# Fitting a Minibinder Around a Tryptophan

A tryptophan sits in a loop of the Bacillus group-specific protein, with two tyrosines on one side and an aspartate on the other. This protein is our target, and the binder is a 65-residue helical miniprotein. All structures and binding effects here are computed, not measured.

Target sequence: MKVQRIQEKIDKLYYWDAWVTKLACDYFGDEVILIFKDGDDDVTLQFSGCYKIDFKHSMGYVKEKPIKTFTHEQLPYFLHDIEIGEIEKEGLKLYTCKIIMPPMNLEIWCKDIKIER

Starting binder: SEREELLELIEFVNRQIKTFEGQEKARDKIRAFFAKYGKSREKNFKIAKALFFGKPTEEVLKLLN

The binder's I30, R31 and F34 (helix 2) and F45 and A48 (helix 3) surround that tryptophan, W16. Helix 3 also reaches the target strand from H80 to E83, while helix 2 meets the target loop around P102. Each variant is made from, and compared with, the best design so far: the parent.

## 1. F45Y

Does F45Y enhance affinity, reduce it or leave it alone? It is predicted to reduce it. The ring still lies against target Y14, Y15 and W16, and its new hydroxyl hydrogen-bonds to D11. However, binder K49 loses its bonds to target D11 and I82, and binder F53 leaves target E83.

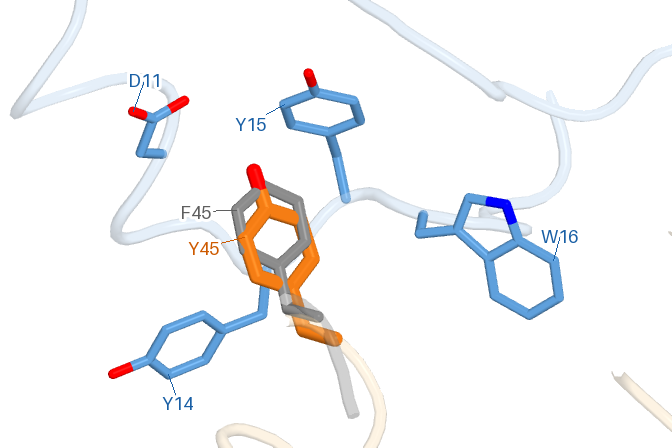
F45Y beside target D11, Y14, Y15 and W16, with the old side chain gray, the new one orange and target residues blue. The close-ups each come from a single predicted structure, whose polar contacts are dashed; some don't hold up in repeat predictions, and the text doesn't count them.

## 2. F53R

Should we expect F53R to change binding? Yes, for the better, in the model. The phenylalanine touches only target E83. Arginine keeps that contact and takes over from binder K49 in bonding to target D81 and the I82 backbone, while K49 also releases target Y15. A long, positive side chain plausibly suits this acidic strand. F53R joins the parent.

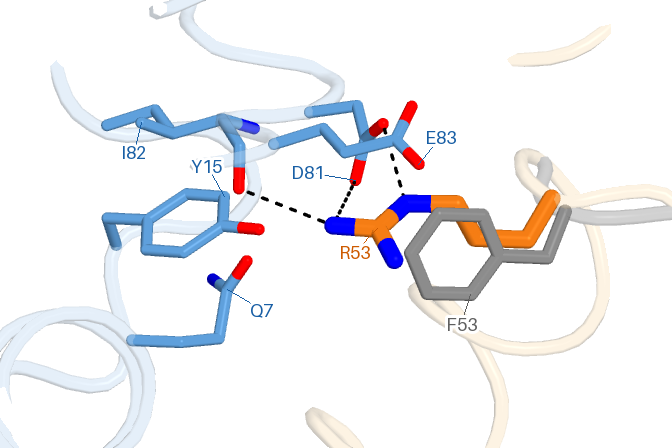
F53R with target D81, I82 and E83.

## 3. R41L+E42F

Would we regret ordering R41L+E42F? Probably, as predicted binding gets worse. Both helix 3 positions still touch target Y14, but leucine cannot replace arginine's salt bridge to target D38. That may explain the decline, though neither edit is tested alone.

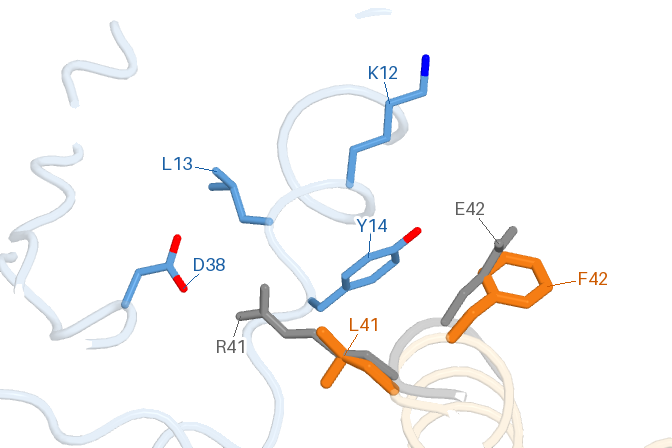
R41L+E42F near target L13, Y14 and D38.

## 4. R31Y+F34E+R41M

Would R31Y+F34E+R41M be worth keeping? No, computed binding declines sharply. The variant cannot be placed reliably, so its contacts are unknown. The edits remove the arginines that pair with target D17 and D38 and swap a ring beside target W16 for a charge, any of which could hurt.

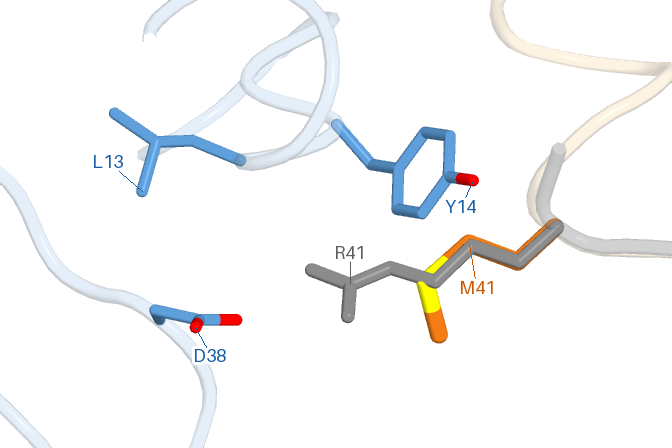
R41M with target L13, Y14 and D38.

## 5. F20P

What does F20P do to binding? Nothing notable, by prediction. On helix 2, F20 rests against target K56, S58 and P102 through N105. Proline only grazes P102 and N105, while binder Q23 gains a hydrogen bond to N105, perhaps offsetting the loss. The parent stays as it is.

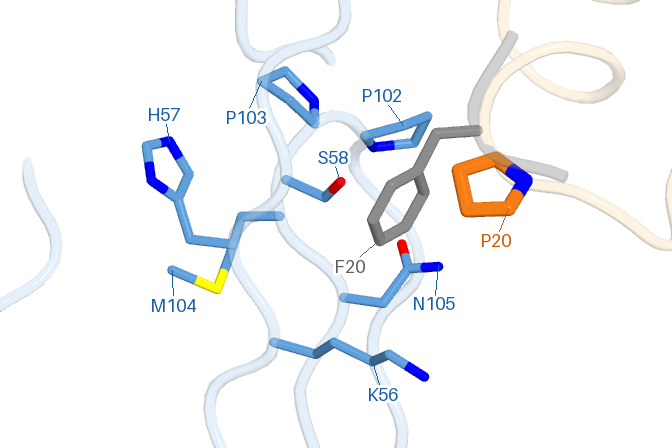
F20P near target K56, S58 and P102 through N105.

## 6. E24D+F45I

Does E24D+F45I cost us anything? Yes, a great deal of predicted binding, and no dependable bound structure emerges. In the parent, E24 touches target P102, and F45 spans target D11 and Y14 through W16. A shorter acid or a branched replacement for the flat ring may fit poorly, but their effects cannot be separated.

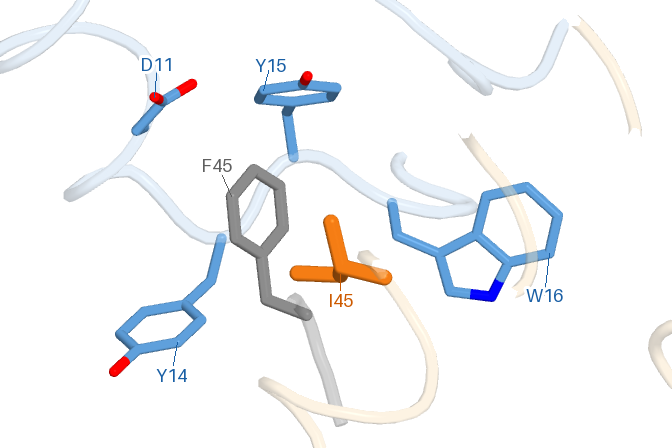
F45I with target D11, Y14, Y15 and W16.

## 7. E24I+F52Y+K62A

How should we classify E24I+F52Y+K62A? As affinity-enhancing, in the model. Binder Y52 keeps the old ring's contacts with target W16 and H80, adds a hydrogen bond to H80 and reaches D81. Binder I24 stays on target P102, and position 62 has no lasting contact before or after. The hydrogen bond is a plausible contributor, and all three edits enter the parent.

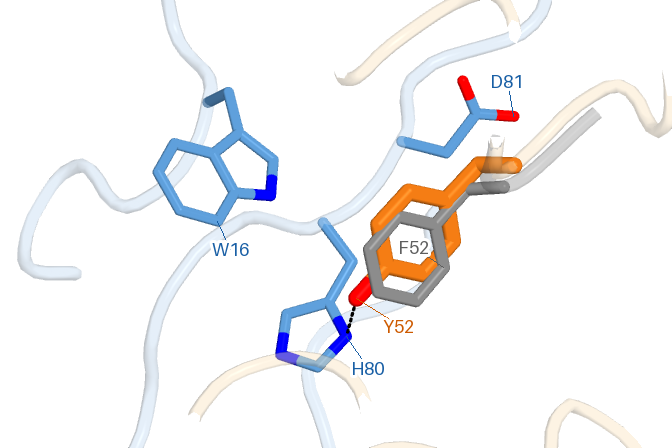
F52Y with target W16, H80 and D81.

## 8. F34R

Will F34R leave binding intact? No, it is expected to change it for the worse. Arginine still touches target W16, but binder Y52 loses its contact there, and binder Q23 leaves target I100. The tryptophan probably prefers a nonpolar ring at this spot.

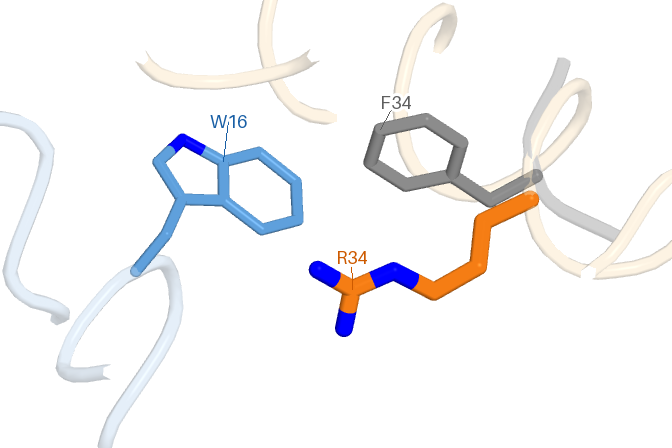
F34R beside target W16.

## 9. F45N

Is F45N an order we'd regret? Probably, since modelled binding weakens. Of the ring's partners on the target, D11, Y14, Y15 and W16, asparagine keeps only Y14. Binder K49 also trades its salt bridge with D11 for hydrogen bonds to the target backbone. A small, polar side chain seems unable to cover this aromatic patch.

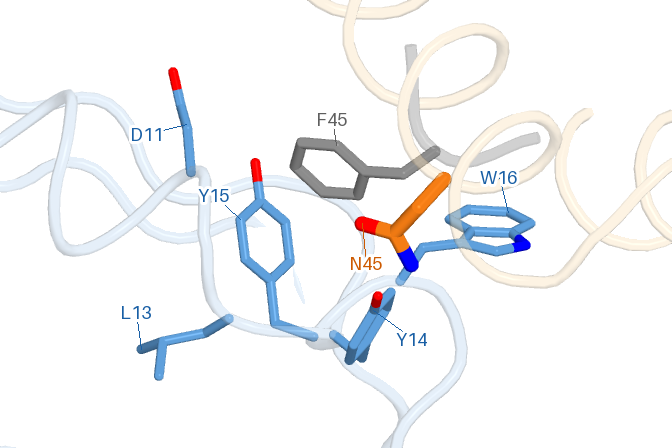
F45N with target D11 and L13 through W16.

## 10. F20P

Would F20P be worth adopting in the current parent? Yes, predicted binding improves. Once more, broad packing gives way to a light brush with target P102 and N105, and binder Q23 hydrogen-bonds to N105. The parent now has I24 a helical turn away, but the contacts don't explain the different outcome. F20P is carried forward.

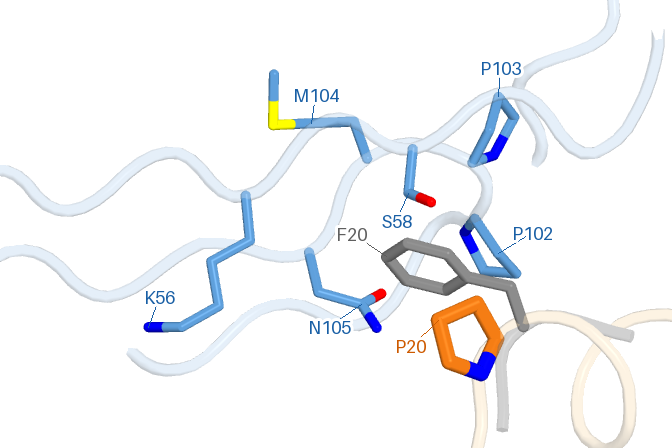
F20P beside target K56, S58 and P102 through N105.

## 11. R27F+K43R

What effect does R27F+K43R have? It strengthens computed binding. Binder position 27 gives up its salt bridge to target D17, and the new ring nestles against W16, D17, F78 and H80. Position 43 makes no steady target contact either way, so aromatic packing is the likelier explanation, though it is not isolated. Both edits join the parent.

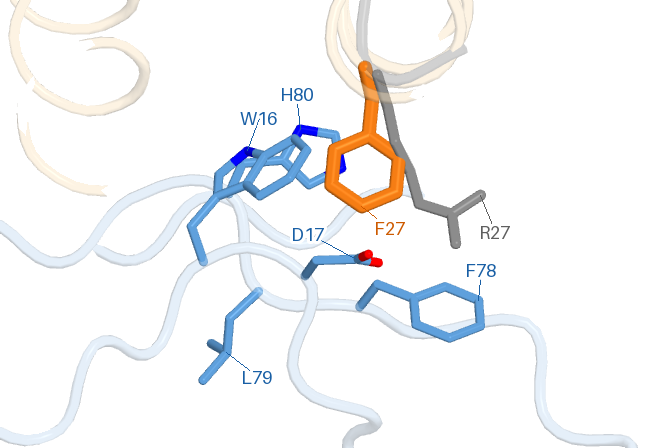
R27F among target W16, D17, F78 and H80.

## 12. R31L+F34W+A48D

Is there a price for R31L+F34W+A48D? Yes, a steep one in predicted binding, with no trustworthy placement on the target. All three original residues touch target W16, and R31 also pairs with target D17. The missing salt bridge, a bulkier ring or an acid pressed against the tryptophan could each be responsible.

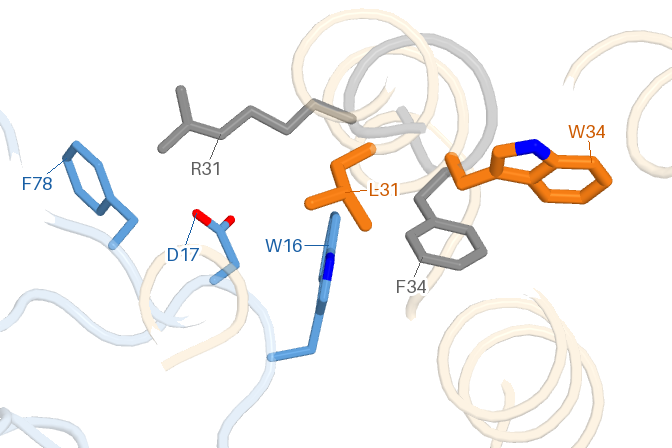
R31L+F34W near target W16, D17 and F78, with the variant laid onto the parent's pose.

## 13. N14K+I24D+Y52F

Is N14K+I24D+Y52F enhancing, reducing or neutral? Strongly affinity-reducing, by prediction. Binder F52 cannot hydrogen-bond to target H80, and D24 only skims target H80 and P102, where isoleucine sat against the proline. Binder position 14, on helix 1, stays out of steady contact. Either interface edit could account for the drop.

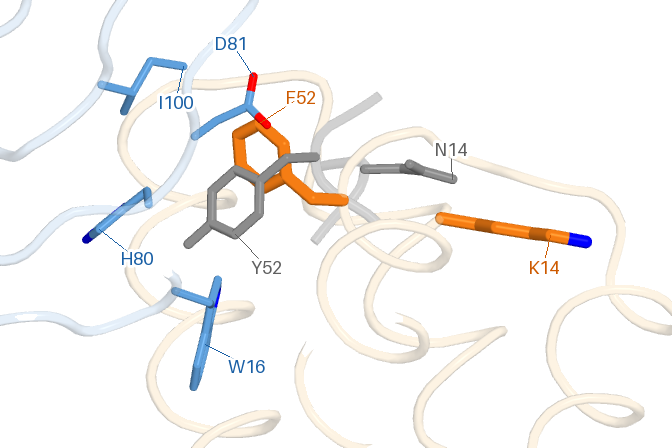
Y52F+N14K, with target W16, H80, D81 and I100.

## 14. F45Y

Should we expect F45Y to alter binding in this parent? Yes, the prediction is again for the worse. Tyrosine keeps the ring's packing and hydrogen-bonds to target D11, this time with nothing lost elsewhere. The contacts don't explain the decline. Perhaps, in both parents, stripping water from the hydroxyl costs more than the bond repays.

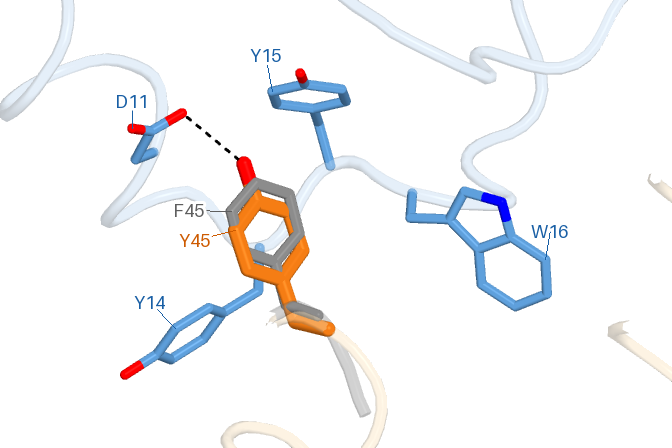
F45Y against target D11, Y14, Y15 and W16.

## 15. F27Y+E42F+A48G

Would we be sorry to order F27Y+E42F+A48G? Very likely, as modelled binding gets far worse. Binder Y27 keeps its packing and adds a hydrogen bond to target D17, and F42 stays on target Y14, but G48 loses alanine's contact with target W16. Glycine may leave a gap and loosen helix 3, though the other edits could share the blame.

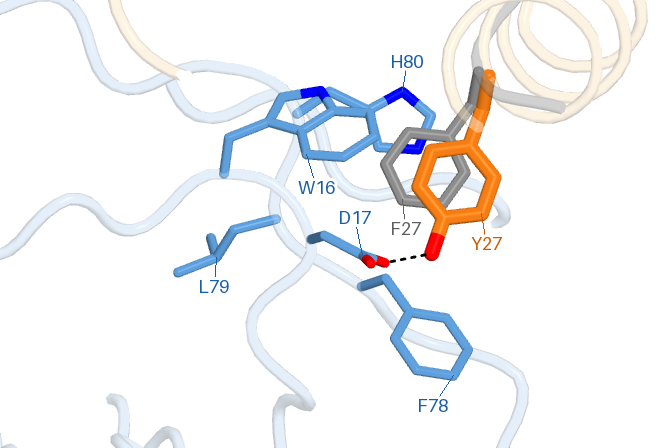
F27Y among target W16, D17, F78 and H80.

## 16. Y52F

Would Y52F alone be worth keeping? No, predicted binding falls steeply. The ring still lies against target H80 and D81 and now reaches I100, but the hydrogen bond to H80 disappears. Binder Q23 also loses its hold on target I100 and N105. Only a hydroxyl has been removed, which suggests that it helps position this side of the interface.

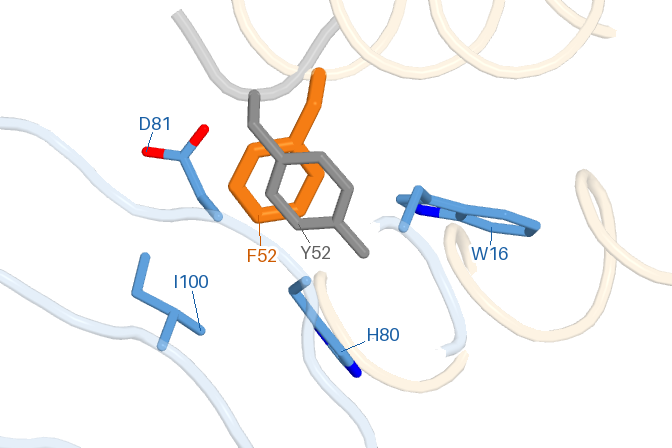
Y52F with target W16, H80, D81 and I100.

## What this target wants

The best design carries F20P+E24I+R27F+K43R+F52Y+F53R+K62A. It is predicted to bind far better than the start, with a confidently modelled interface.

Final binder: SEREELLELIEFVNRQIKTPEGQIKAFDKIRAFFAKYGKSRERNFKIAKALYRGKPTEEVLALLN

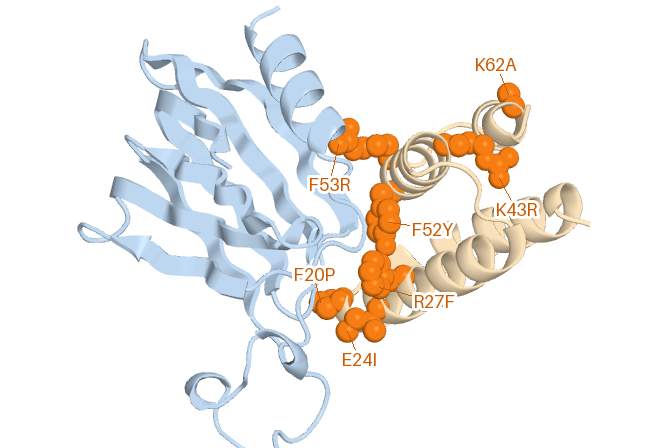
The final complex, with the target pale blue, the binder pale orange and side chains that differ from the start as orange spheres.

The predictions favor a largely nonpolar collar around target W16, built from binder F27, I30, F34, F45 and A48. Phenylalanine at 45 beats both tyrosine and asparagine, and at 34 it beats arginine.

Around that collar, they favor positive side chains facing the target's acids: binder R31, R41, K49 and R53 pair with target D17, D38, D11 and D81, respectively. Of these, only R53 has its benefit isolated. Binder position 52 calls for tyrosine, with its hydroxyl bonded to target H80. Near target P102, the favored design has isoleucine at 24 and needs no large ring at 20.

The predictions argue against removing the hydroxyl at 52 or adding one at 45, so a new hydrogen bond is no guarantee of a gain. More tentatively, because these edits come only in combinations, they discourage replacing binder R31 or R41, or placing aspartate at 24, phenylalanine at 42, or glycine or aspartate at 48.